# Minibinder variants against a Ralstonia ferredoxin

Target, the ferredoxin component of the naphthalene 1,2-dioxygenase/salicylate 5-hydroxylase systems from Ralstonia sp.: MTQNWIDAACLDDIPEGDVVGVKVNGKEIALYEVEGEIYATDNLCTHGAARMSDGFLEGREIECPLHQGRFDVCTGKALCTPLTKDIKTYPVKIENMRVMLKME

Starting minibinder, 92 residues: SEEIEELYREIESELRRIKALFKFFLKLGPDMIEEQEIALSNIKGYLDRMEYLLNYLKENDPDFDREMEEEYFFMYGLYEILYERWLERANQ

A model of the two together, with the target as the first chain:
């Protein structure tokens, strides 16, 4: 049972109400700021070859740029067609102005 | 009025989507023709809706925000440039 909190970004690098892509241990991760909280998902869209960090965040919903499918960034739940699979989320904590992700 | 203010908020939301889609389009490789086409189609859809709302506001808001109309024309111009580039790529 291996649980690692991994430094992903400086908190100041995450734009308010928006999304940014980072690479953590070779994996592409999207970080979102929603009403003072930071959330994290895989950055690659489950539907196609698009990145969530290139999409549009409105409220807690991220819209994929390729087919306008949406996910809830807090739960990873796919919210409409054409999406059929949820996107993976990661636990987040803030430590000394650093965004920490819990990854295996 | 609250109705008028809501329409301006809708236009601002559409404008943010257009800007995100332009960024996405510019990151696509030159051989990603289908993805480029999809991005442009989505941009055009938001531009058309923005135009409809602006025309309504121009006739119904005595304090019509001309800066928003100027932004529309700028975005439409950029769309036309990128559409022509896509068309050239798609015809090679």
């Amino acid at each position: 049972m291996t649980q690692n909190w991994i430094d992903a970004a400086c908190l100041d690098d995450i734009p308010e109400g928006d999304v940014v892509g980072v690479k953590v241990n070779g994996k592409e991760i999207a970080l979102y700021e929603v009403e003072g909280e930071i959330y994290a998902t895989d950055n690659l869209c489950t539907h196609g070859a698009a990145r969530m960090s290139d999409g549009f965040l409105e409220g807690r919903e991220i819209e994929c740029p390729l087919h306008q499918g949406r996910f809830d960034v807090c739960t990873g739940k796919a919210l409409c067609t054409p999406l059929t699979k949820d996107i993976k989320t990661y636990p987040v904590k803030i430590e000394n102005m650093r965004v920490m992700l819990k990854m295996e | 009025s609250e109705e008028i203010e809501e329409l301006y908020r809708e236009i601002e939301s559409e404008l943010r989507r257009i800007k995100a889609l332009f960024k996405f389009f510019l990151k696509l490789g030159p051989d990603m023709i289908e993805e480029q086409e999809i991005a442009l189609s989505n941009i055009k859809g938001y531009l058309d809706r923005m135009e409809y709302l602006l025309n309504y506001l121009k006739e119904n808001d005595p304090d019509f925000d001309r800066e928003m109309e100027e932004e529309y024309f700028f975005m439409y111009g950029l769309y036309e440039i990128l559409y022509e580039r896509w068309l050239e790529r798609a015809n090679q």

The target site combines the acidic D54, E58 and E63, the strand residues F56 and Q68, and the loop residues G55, P65, L66 and H67. Binder helices 1 and 2 lie against it. Nothing here is measured; all structures and effects are predicted. Each design is built from, and compared with, the best so far, called the parent.

## 1. F24H

Binder F24, on helix 1, rests against target P65 and L66. Predicted outcome: loss of affinity. No reliable bound pose emerges, possibly because histidine is too polar for this hydrophobic patch. F24 stays.

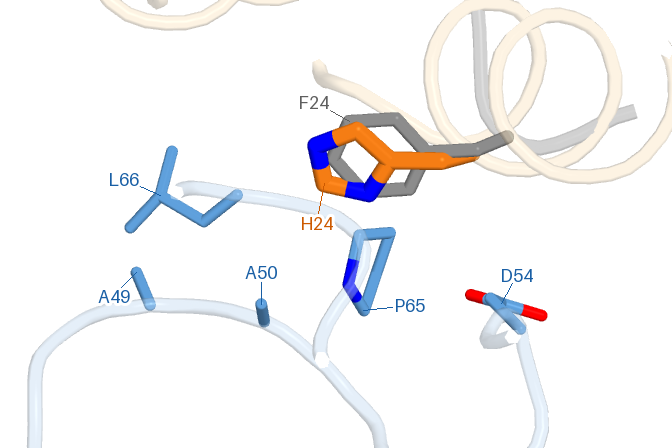
F24H near target D54, P65 and L66, with the old side chain gray, the new one orange and target residues blue. Here and below, any dashes link polar atoms that lie close in one sampled model; some don't hold up in repeat predictions, and the text doesn't count them.

## 2. E35F

Binder E35, on helix 2, touches target L66. The variant's modelled binding underperforms the parent's. Its placement is uncertain, so contacts cannot explain the loss. E35 stays.

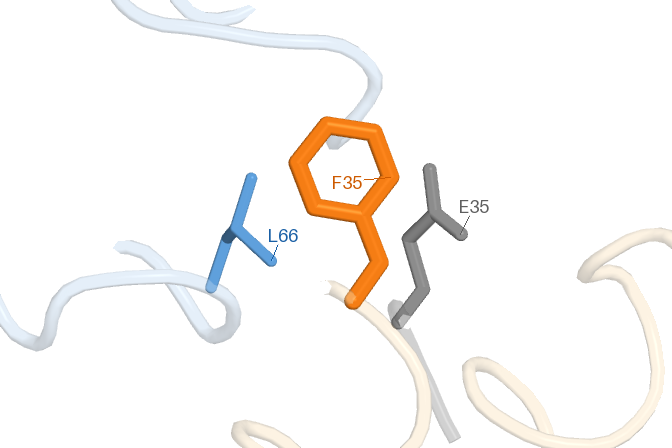
E35F beside target L66.

## 3. Y46N

Binder Y46, on helix 2, hydrogen-bonds to target E63 and Q68. Y46N appears highly beneficial to predicted binding. Asparagine keeps only the bond to Q68, which suggests that a compact side chain fits this polar edge better than a bulky ring. This becomes the parent.

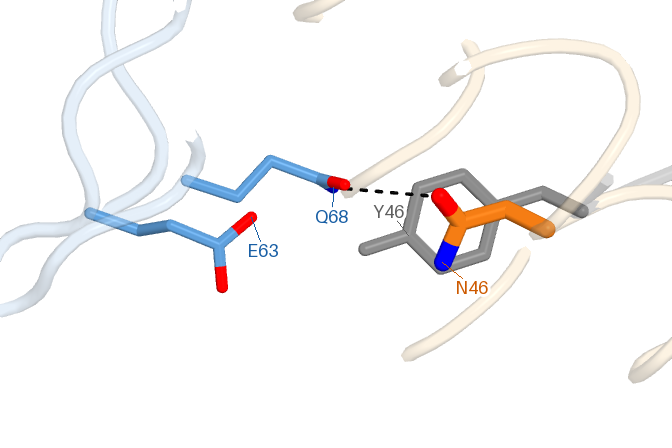
Y46N with target E63 and Q68.

## 4. A20T+N42Y

Binder A20, on helix 1, grazes target D54, G55 and F56. N42, on helix 2, contacts target Q68 and hydrogen-bonds to the L66 backbone. Predicted outcome for the pair: loss of affinity.

T20 settles against G55 and F56, while Y42 keeps the Q68 contact without the backbone bond. Binder L21 also leaves target P65. The missing bond is a plausible cost, though neither mutation is tested alone. Both are dropped.

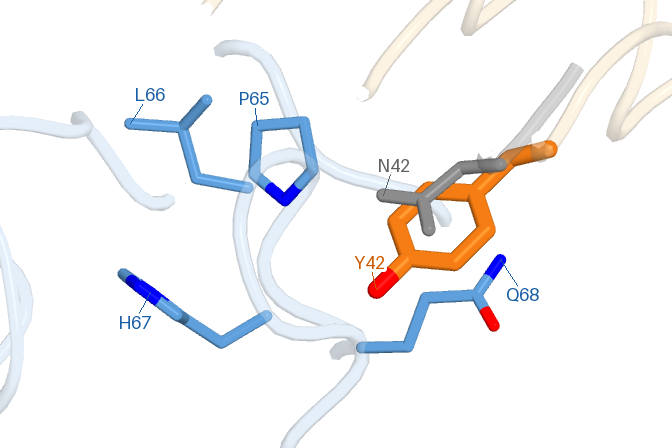
N42Y with target P65, L66, H67 and Q68.

## 5. Y8A+A20V

Binder Y8, on helix 1, has no lasting target contact, and A20 only skims the surface. In the model, this variant far outperforms the parent. A8 remains off the interface, while V20 nestles against target G55 and F56. Valine probably fills space left open by the glycine, although a contribution from Y8A cannot be excluded. Both carry forward.

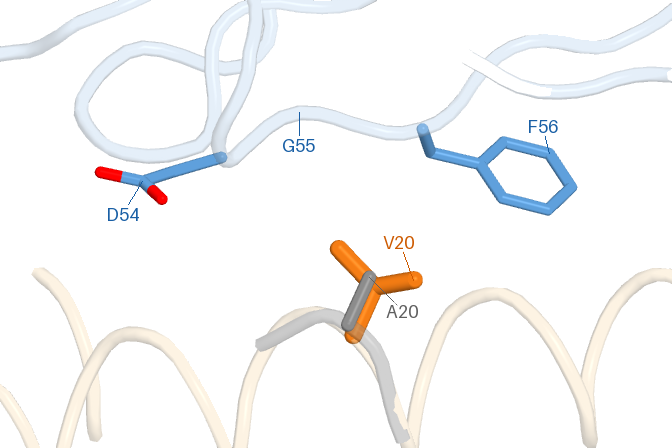
A20V with target D54, G55 and F56.

## 6. L21Q+A39V+M50A

Binder L21, on helix 1, lies against target P65; A39 and M50, on helix 2, make no stable target contact. The combination appears beneficial to computed binding.

Q21 brushes target Q68, V39 lightly meets P65 and L66, and A50 stays clear. Binder F24 gains contact with target D54. The helices may sit more snugly, but no single mutation can be credited. All three enter the parent.

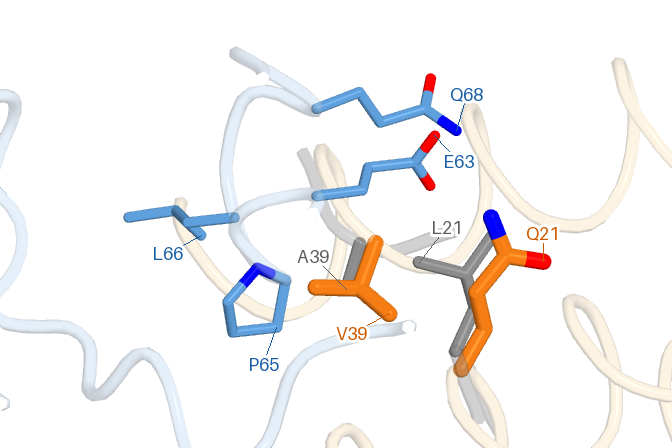
L21Q and A39V with target E63, P65, L66 and Q68.

## 7. F24I+I38F

Binder F24 covers target D54, P65 and L66, and I38, on helix 2, meets L66 and H67. Predicted outcome: a large loss of affinity. The model finds no convincing complex. Both positions remain hydrophobic, so shape probably matters around this loop. The parent stands.

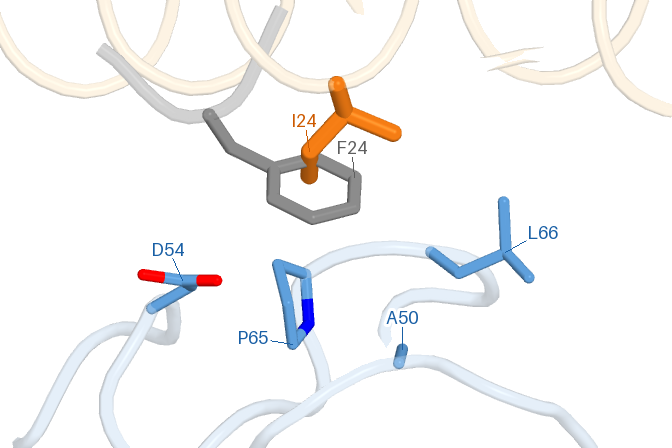
F24I with target A50, D54, P65 and L66.

## 8. S13A+V20I

Binder S13, on helix 1, hydrogen-bonds to target E58, while V20 sits on G55 and F56. The variant's predicted binding falls far below the parent's.

A13 loses the hydrogen bond, and I20 keeps valine's partners. Binder R16 trades its E58 salt bridge for a bond to the target L57 backbone, and binder R17 approaches the like-charged target R70. Either the missing hydroxyl or the added bulk could disturb this charged network. Neither mutation is kept.

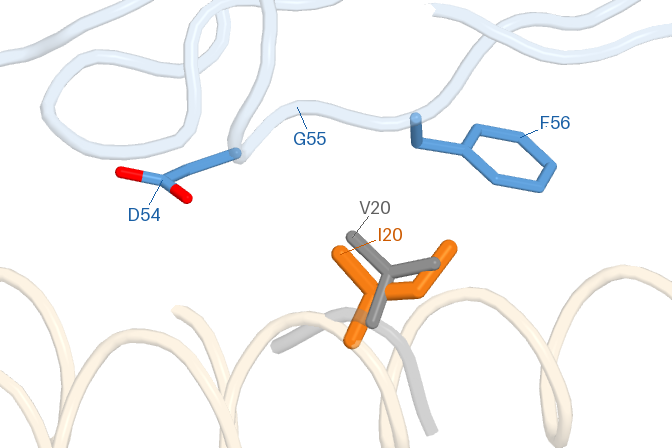
V20I with target D54, G55 and F56.

## 9. I38M

Binder I38 contacts target L66 and H67. I38M appears inconsequential for predicted binding. Methionine retains only L66; binder R17 loses its bridge to target E58, and binder K27 its packing against target D54. These contacts seem dispensable here, or are compensated. The parent keeps I38.

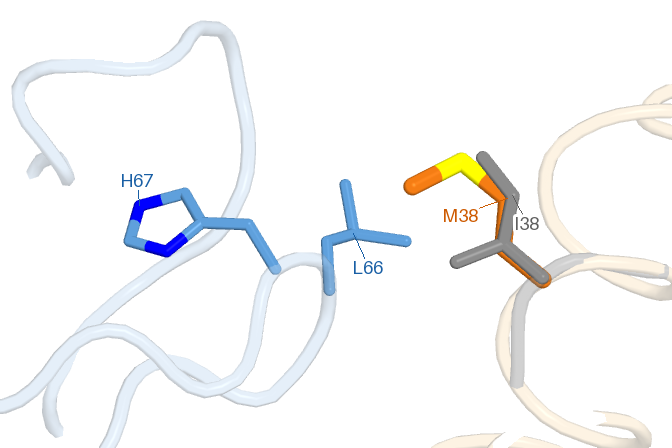
I38M with target L66 and H67.

## 10. S13E+E35M+I38L

Binder S13 bonds to target E58, E35 touches L66, and I38 touches L66 and H67. Predicted outcome for the trio: a steep drop in affinity.

M35 and L38 preserve those contacts, but E13 puts a negative charge beside E58. Binder R16 and R17 both lose their bridges to E58, with R16 bonding to the target L57 backbone and R17 nearing target R70. Binder N46 also releases target Q68. Charge repulsion is the likeliest cause, though it is not isolated. The parent is unchanged.

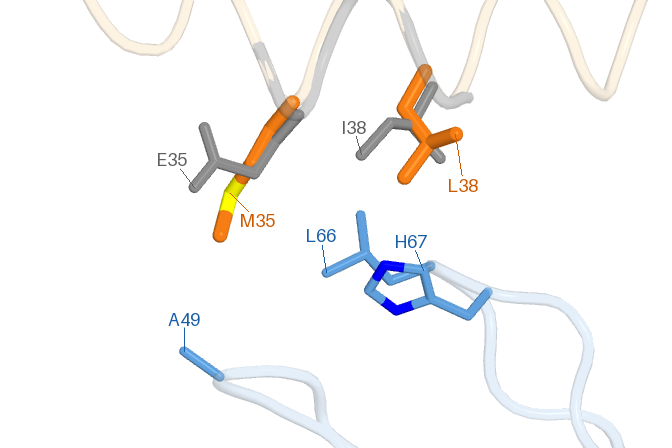
I38L and E35M with target A49, L66 and H67.

## 11. R17T+V20L+N42F

Binder R17, on helix 1, lies on target F56 and forms salt bridges with E58 and E63. V20 meets target G55 and F56, and N42 engages Q68 and the L66 backbone. The variant's computed binding greatly underperforms the parent's. No dependable pose remains, so blaming the removal of charge and hydrogen bonding is tentative. All three mutations are dropped.

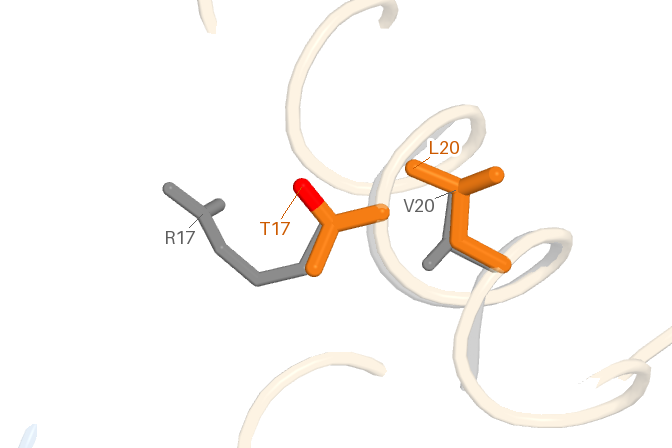
R17T and V20L, with the old binder overlaid on the new pose and no target residue near enough to draw.

## 12. R17V

Here binder R17, with its contacts to target F56, E58 and E63, changes alone. R17V appears severely detrimental to modelled binding. Valine still touches F56 but cannot form salt bridges, and binder R16 loses its bridge to E58 too. Nonpolar contact seems a poor substitute for arginine's reach and charge. R17 stays.

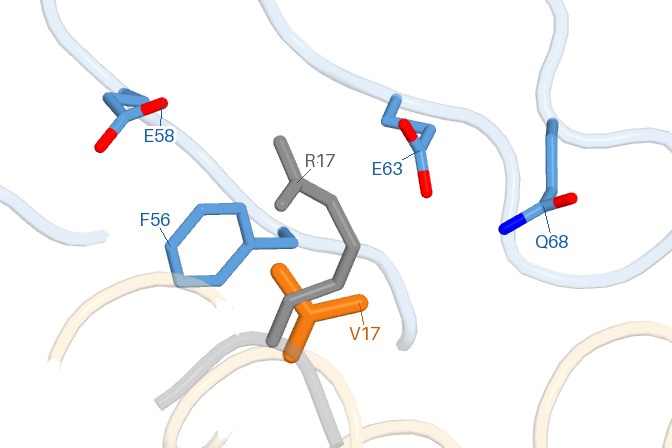
R17V with target F56, E58, E63 and Q68.

## 13. R16Y+V20Y

Binder R16, on helix 1, leans on target F56 and pairs with E58; V20 covers G55 and F56. Predicted outcome: a large loss of affinity.

Y16 keeps F56 without the salt bridge. Y20 also touches F56, but leaves G55 and reaches target D18, where it packs and hydrogen-bonds. Lost charge pairing, excess bulk or both may outweigh that new bond. The parent stands.

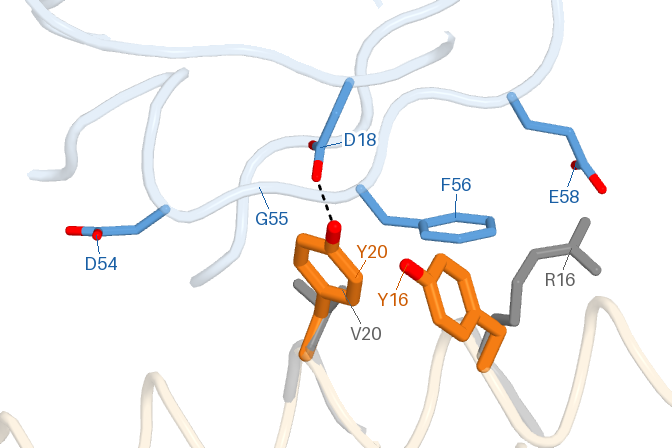
V20Y and R16Y with target D18, G55, F56 and E58.

## 14. R9K+I11A+N46S

Binder R9 and I11, on helix 1, have no persistent target contact, while N46 bonds to target Q68. The variant's expected binding parallels the parent's.

None of the new side chains steadily engages the target. Binder R17 loses its bridge to target E58 but gains packing against E63, and binder Q21 bonds to the target P65 backbone. Small size may matter more at position 46 than the Q68 bond. The parent is retained.

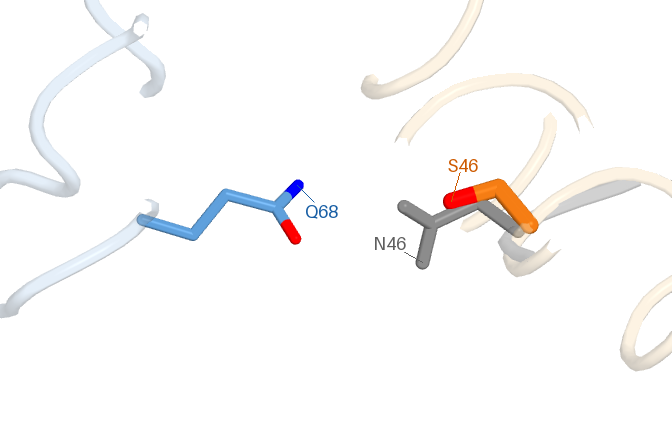
N46S beside target Q68.

## Final design and what the predictions favor

Design 6 is the best overall. It carries Y8A+A20V+L21Q+A39V+Y46N+M50A, has a confidently modelled interface, and is predicted to bind far better than the start.

Final sequence: SEEIEELAREIESELRRIKVQFKFFLKLGPDMIEEQEIVLSNIKGNLDRAEYLLNYLKENDPDFDREMEEEYFFMYGLYEILYERWLERANQ

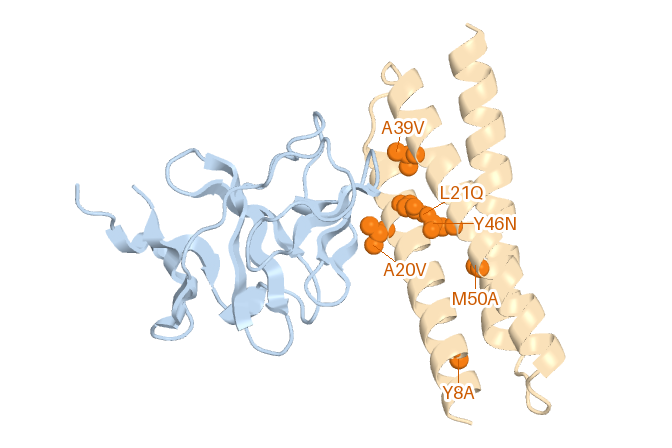
The final complex, with the target pale blue, the binder pale orange and side chains that differ from the start as orange spheres.

On binder helix 1, the predictions favor S13, R16 and R17 facing target E58, with both arginines lying on F56 and R17 also reaching E63. Position 20 does best with a compact hydrophobe, valine, over target G55 and F56. Binder F24 supplies a nonpolar ring for P65 and L66, while K27, never varied, pairs with target D54.

On helix 2, they favor E35 and either isoleucine or methionine at 38 against target L66, N42 bonded to that residue's backbone, and a small polar side chain at 46 near target Q68.

The predictions disfavor replacing F24 or R17, and placing aromatic rings at 35 or 46. On the less direct evidence of combined mutations, they also disfavor an acid at 13, loss of R16, anything larger than valine at 20, and aromatics at 38 or 42.